The target is a DUF2867 domain-containing protein from Actinomycetes: MSKTEEQDRYRVKSLVGAGEMTEDVLARSTMHADYVDHFFVDVAVAATPERWARAMFGDVPTAAERFIWQGLLQLKLIGGWTPTSVAGWRIAEATSQWIRLETRSHSLTVHLVIHAANGRLELTTFVRYDRGLGRWVWVPLSAVHRRLAPSVLTDAISRLGSRATPRV

The starting binder is a nanobody: QVQLQESGGGLVQPGGSLRLSCAASGDVSSILLVGWYRQSPGKQRELVATINLFGGTYHVYSVKGRFTISRENAKNAWYLQMNSLKPEDTGVYYCHALLLDAEESWGQGTQVTVSS

A model of the two together, with the target as the first chain:
């Protein structure tokens, strides 16, 4: 494939707002979110939702993730590797098709849902404002989040593609 | 674009104190988050402390209670007060900013050496 065709193959698409989501997507979270976004892309590699989540974020929080999640958002993170967490986020529910990661701060509750089925990888972010400060913290970051989210998916594709097609 | 410049590093004995400063210029109103990182010889750069645009702070466990990040909005400046310094704190300290458009800016680094 040419570089242009390869870039088009991994074009990440997005939807913002609960009204833009299907009921199936919304049902993957147990809370009434004040903010929802949804990023998705077609993938050739099949893997479990948990394996995709670890490809996106790592097993334990990175310095960059701590900077954003703990620094900007003040989110609580589990510091070490556990079978019940991904990058410091608690695994709240896992099915064959999707996994929900949860954490909170004093002012925000956040659910990340990674869905992987039928050749499609999806990342959905649900945010509830538990206190007024939560909106003020999340609103500026949501623009940053939406700008960076496509690379989270494409980097995960590259990481799992490397394992499926070893690189020298 | 935002430019960051650190100052205040130096040589200090164990138990001593230093205050690092980070001055920002350019599009400073776009800064969402400022952090200090450090890099010890032979190690990867690691996060030390952060302060967000609302004043919320985070300090990594190894410096909590000894280091305090703060800001002075009138001067577009951020500080890292470092007390009870240990030889393990030796390294190059970098100021880092995350901007509204998801861009990042790094300072040049300032050397901190803690040695008897």

The site is largely helical and hydrophobic. One stretch of the target supplies Phe67, Gly71 and Leu72, with polar Arg66, Gln70 and Gln74 nearby, and another supplies Val137, Pro140, Leu141, Val144 and Arg147. Numbering runs sequentially along each chain and follows no antibody scheme. Every structure and binding outcome here comes from computation, not experiment.

The first variant combines L32F in CDR1 with A102F in CDR3, and computed binding goes down sharply. Beforehand, the binder's Leu32 grazes target Leu72 and Val144, while its Ala102 rests against target Val144 and Arg147. The variant cannot be placed reliably on the target. The rings may crowd this surface, though neither can be blamed alone.

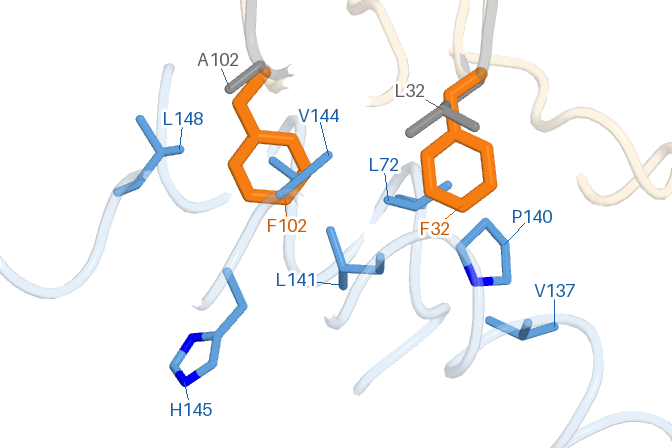
L32F and A102F, overlaid on the earlier pose near target Leu72, Leu141 and Val144, with old side chains gray, new ones orange and target residues blue. Here and below, any dashes link polar atoms that lie close in one sampled model; the text follows the consensus of the predictions, so the two can differ.

With Y58R and L100F, computed binding also falls steeply. In the starting design, Tyr58 of CDR2 lies against target Gln70 and hydrogen-bonds to it, and Leu100 of CDR3 covers target Pro140. No dependable pose remains. Repulsion between the new arginine and target Arg66 is one possible cause, and extra bulk in CDR3 is another.

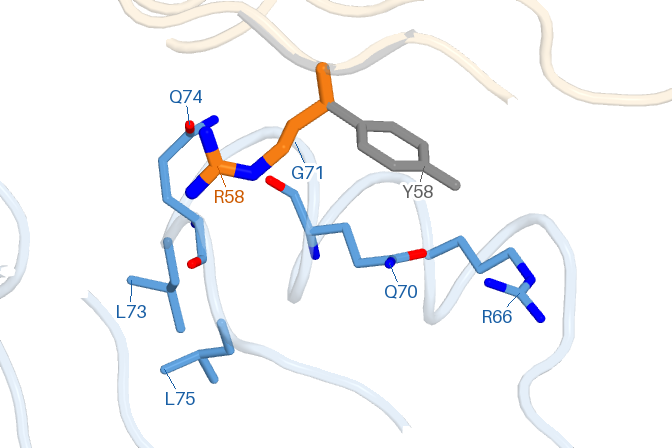
Y58R, overlaid on the earlier pose beside target Arg66, Gln70 and Gln74.

Pairing L33F with L53V sends computed binding far down. Binder Leu33 sits against target Phe67, Gly71 and Leu72, whereas binder Leu53 has no lasting contact. An oversized ring at position 33 is therefore the likelier cause, but there is no trustworthy pose to confirm it.

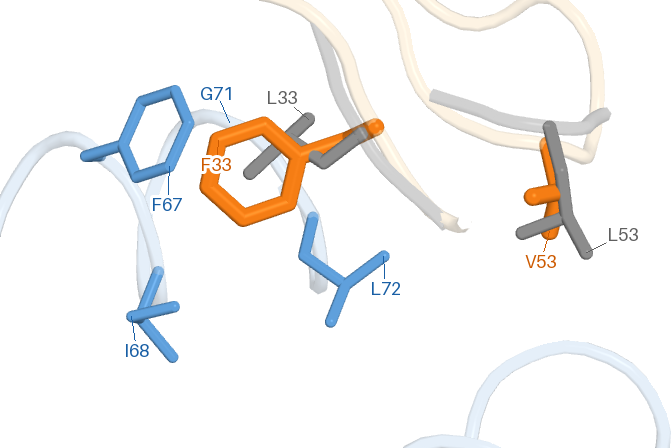
L33F and L53V, overlaid on the earlier pose with target Phe67, Gly71 and Leu72.

Y58N alone brings computed binding down. The asparagine still leans on target Gln70 and now hydrogen-bonds to its backbone. Keeping a hydrogen bond is evidently not enough, and the broad tyrosine ring may matter in this setting.

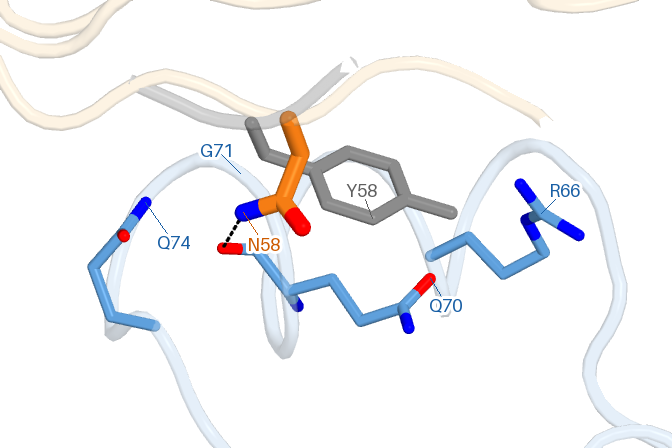
Y58N beside target Arg66, Gln70 and Gly71.

Next come T50L and L100Y, and computed binding drops a long way. The binder's Thr50, in CDR2, fits against target Phe67 and Gly71, and its Leu100 meets target Pro140. Both replacements are larger and may not fit, although the variant's position is too uncertain to tell.

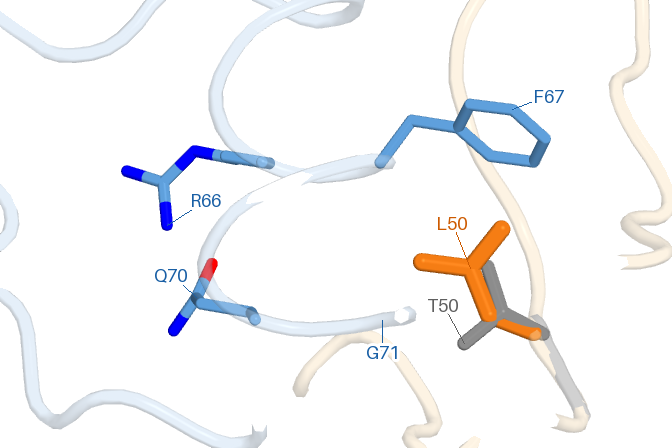
T50L, overlaid on the earlier pose near target Phe67 and Gly71.

When Y58N is joined by L100W, computed binding goes down heavily. Binder Asn58 again bonds to the backbone of target Gln70, and the tryptophan keeps leucine's contact with target Pro140. However, binder Ala102 loses target Val144. Since Y58N alone costs less, the tryptophan appears to add harm, perhaps by displacing CDR3.

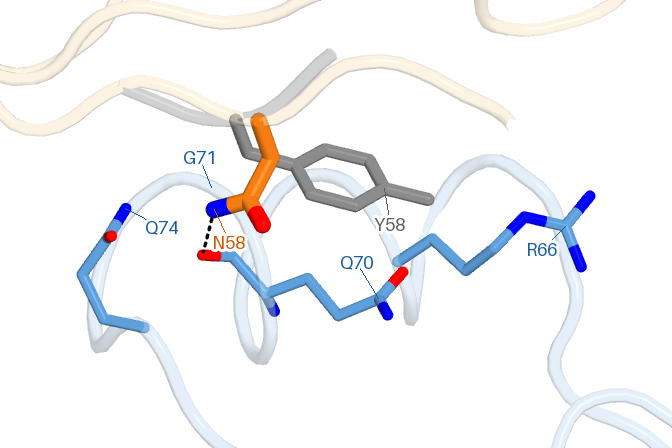
Y58N in the double mutant, beside target Arg66, Gln70 and Gln74.

With L32A, computed binding goes up. Leucine only brushes target Leu72 and Val144, and alanine just as lightly brushes target Leu72 and Leu141, so the contacts do not explain the gain. This variant replaces the start as the best design so far.

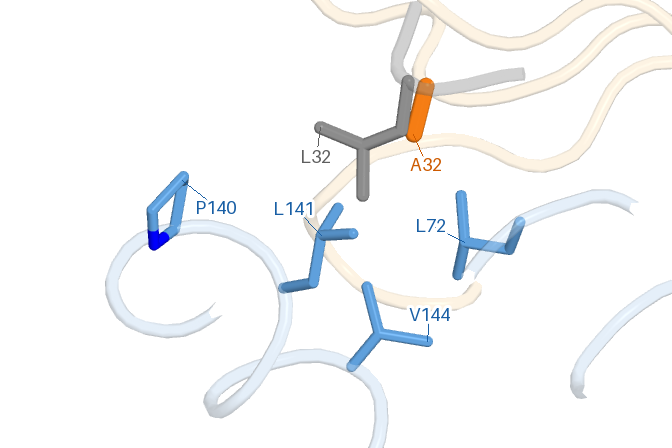
L32A among target Leu72, Pro140, Leu141 and Val144.

Adding Y58F leaves computed binding about level. In the best design so far, binder Tyr58 hydrogen-bonds to target Arg66 and Gln70. Phenylalanine lacks the hydroxyl and gives up those bonds but stays against Gln70, while binder Ala102 loses target Leu148. The hydroxyl seems to add little, possibly because water serves these polar partners equally well. Tyrosine is retained.

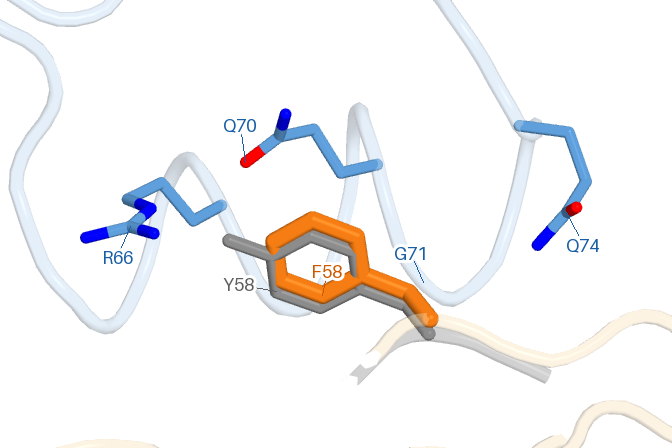
Y58F next to target Arg66 and Gln70.

T50S and G56S, both in CDR2, take computed binding far down. Previously, binder Thr50 meets target Phe67 and Gly71, and binder Gly56 skims target Gly71 and Gln74. Now the nanobody adopts a different pose, with both serines hydrogen-bonded to target Arg159. These new bonds apparently fail to make up for the original fit.

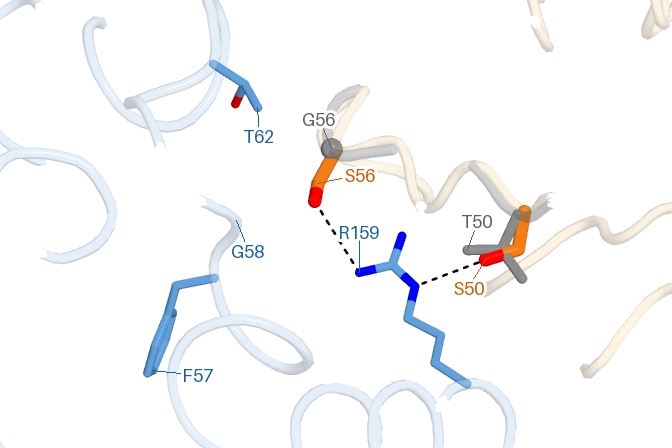
T50S and G56S near target Phe57, Thr62 and Arg159, with the old binder overlaid on the new pose.

Under G56H and H96I, computed binding again goes down sharply. A ring replaces the glycine next to target Gln74, and CDR3 loses the histidine that lies against target Phe67. No convincing pose emerges, and either mutation could be responsible.

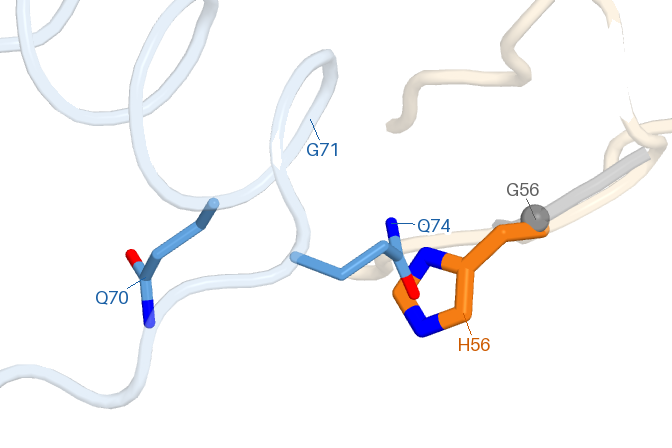
G56H, overlaid on the earlier pose near target Gln70, Gly71 and Gln74.

G56V by itself drives computed binding far down. Glycine's light touch on target Gly71 and Gln74 gives way to a complex with no settled arrangement. Glycine needs little room and allows backbone angles that branched valine resists, so either property may explain why a residue with so little contact matters.

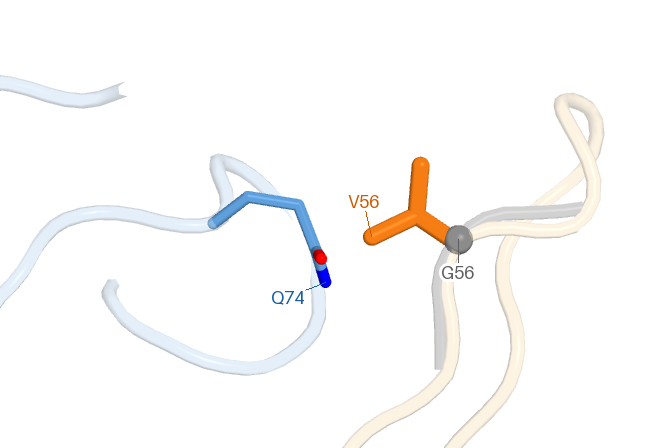
G56V, overlaid on the earlier pose beside target Gln74.

For Y58W with L100P, computed binding falls by a large margin. The tryptophan lies against target Arg66 and Gln70, keeping the hydrogen bond only to Gln70, and binder Phe54 gains target Trp136. Proline grazes target Pro140 and Val144 but loses leucine's faint contacts with target Leu141 and Ala143. These shifts hardly explain the loss, though proline's rigid backbone may strain CDR3.

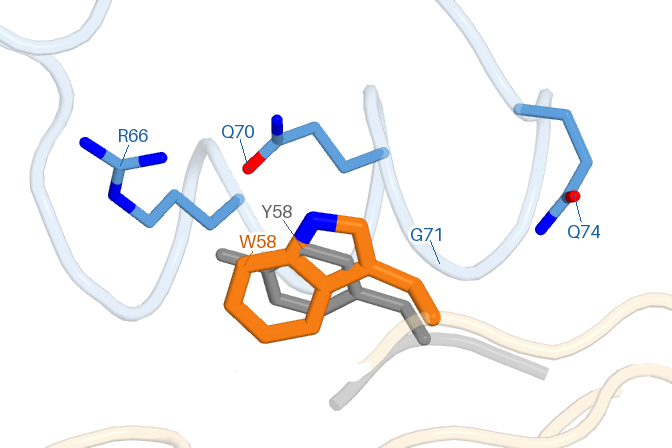
Y58W beside target Arg66, Gln70 and Gly71.

L33G and D101S together send computed binding up. Glycine gives up most of leucine's contact with target Phe67, Gly71 and Leu72. In CDR3, serine only skims target Arg147, to which the aspartate's backbone was hydrogen-bonded. The gains lie elsewhere: binder Phe54 reaches target Leu133 and Trp136, and binder Tyr58 meets target Gly71. Removing bulk may let CDR2 settle closer, but the credit cannot be divided. Both mutations join L32A in the best design so far.

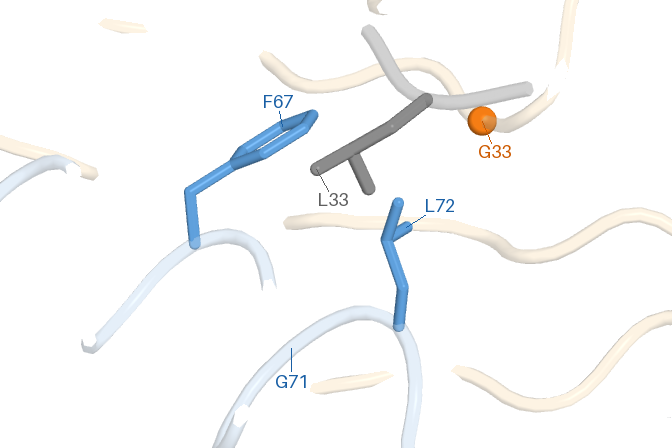
L33G facing target Phe67, Gly71 and Leu72.

Computed binding holds roughly steady with G35A and Y58D. In CDR1, alanine presses on target Phe67, which glycine hardly reached, but framework Tyr37 loses that same ring. Aspartate keeps a hydrogen bond and contact with target Gln70 while losing target Gly71. Gains and losses may cancel, and a ring at binder position 58 is evidently not always needed. Neither mutation is kept.

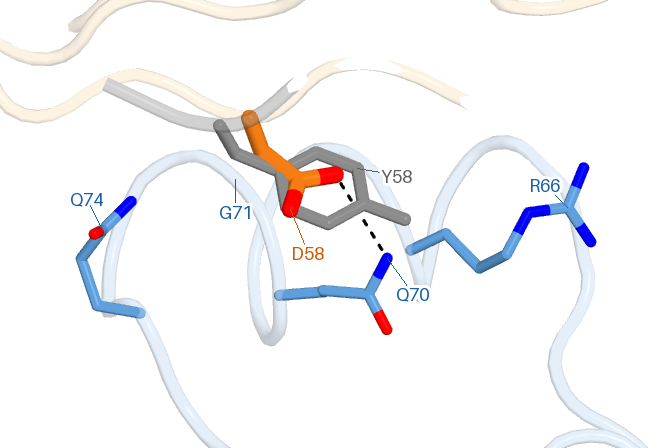
Y58D near target Arg66, Gln70 and Gly71.

With A32L and E104S, computed binding goes up, and both mutations are kept. Where alanine only brushed target Leu72 and Leu141, the restored leucine nestles against target Pro140 and Leu141. Binder Leu98 also gains target Leu72. Position 104 of CDR3 has no steady contact before or after, though removing its charge could contribute. Leucine fared worse than alanine earlier, so its value may depend on the intervening mutations, perhaps the neighbouring Gly33.

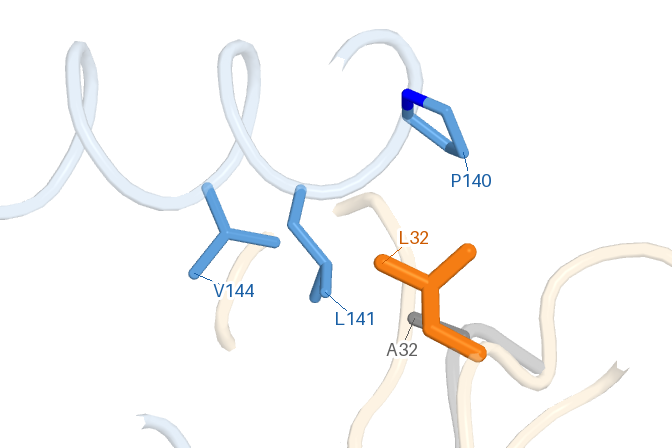
A32L beside target Pro140, Leu141 and Val144.

This last variant is the best overall, with computed binding far above the start. Its net mutations are L33G, D101S and E104S, and its interface is predicted with confidence: QVQLQESGGGLVQPGGSLRLSCAASGDVSSILGVGWYRQSPGKQRELVATINLFGGTYHVYSVKGRFTISRENAKNAWYLQMNSLKPEDTGVYYCHALLLSAESSWGQGTQVTVSS

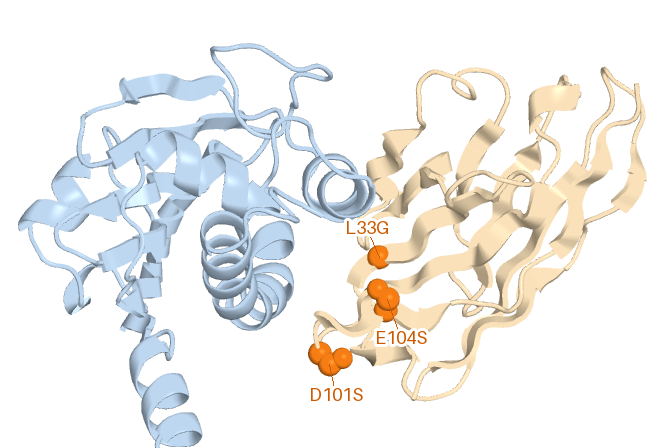
The final complex, with the target pale blue, the binder pale orange and side chains that differ from the start as orange spheres.

The predictions favor a binder that surrounds target Phe67 with Tyr37, Leu47, Thr50, His96 and Leu98. The other hydrophobic stretch suits nonpolar side chains of matched size: aromatic Phe54 on target Leu133, Trp136 and Val137, aliphatic Leu32 on target Pro140 and Leu141, and small Ala102 on target Val144, Arg147 and Leu148. Hydrogen bonds link binder Asn52 to the backbone of target Leu72, and the backbones of binder Thr57 and Leu100 to target Gln74 and Arg147, respectively.

Elsewhere on the binder, the predictions favor glycine at 56, tyrosine or phenylalanine at 58, and Gly33 together with Ser101, with Ser104 accompanying Leu32. They disfavor replacing Gly56, and also combinations that put aromatic rings at 32, 33, 100 or 102, put proline at 100, or alter Thr50, although those mutations are seen only in pairs.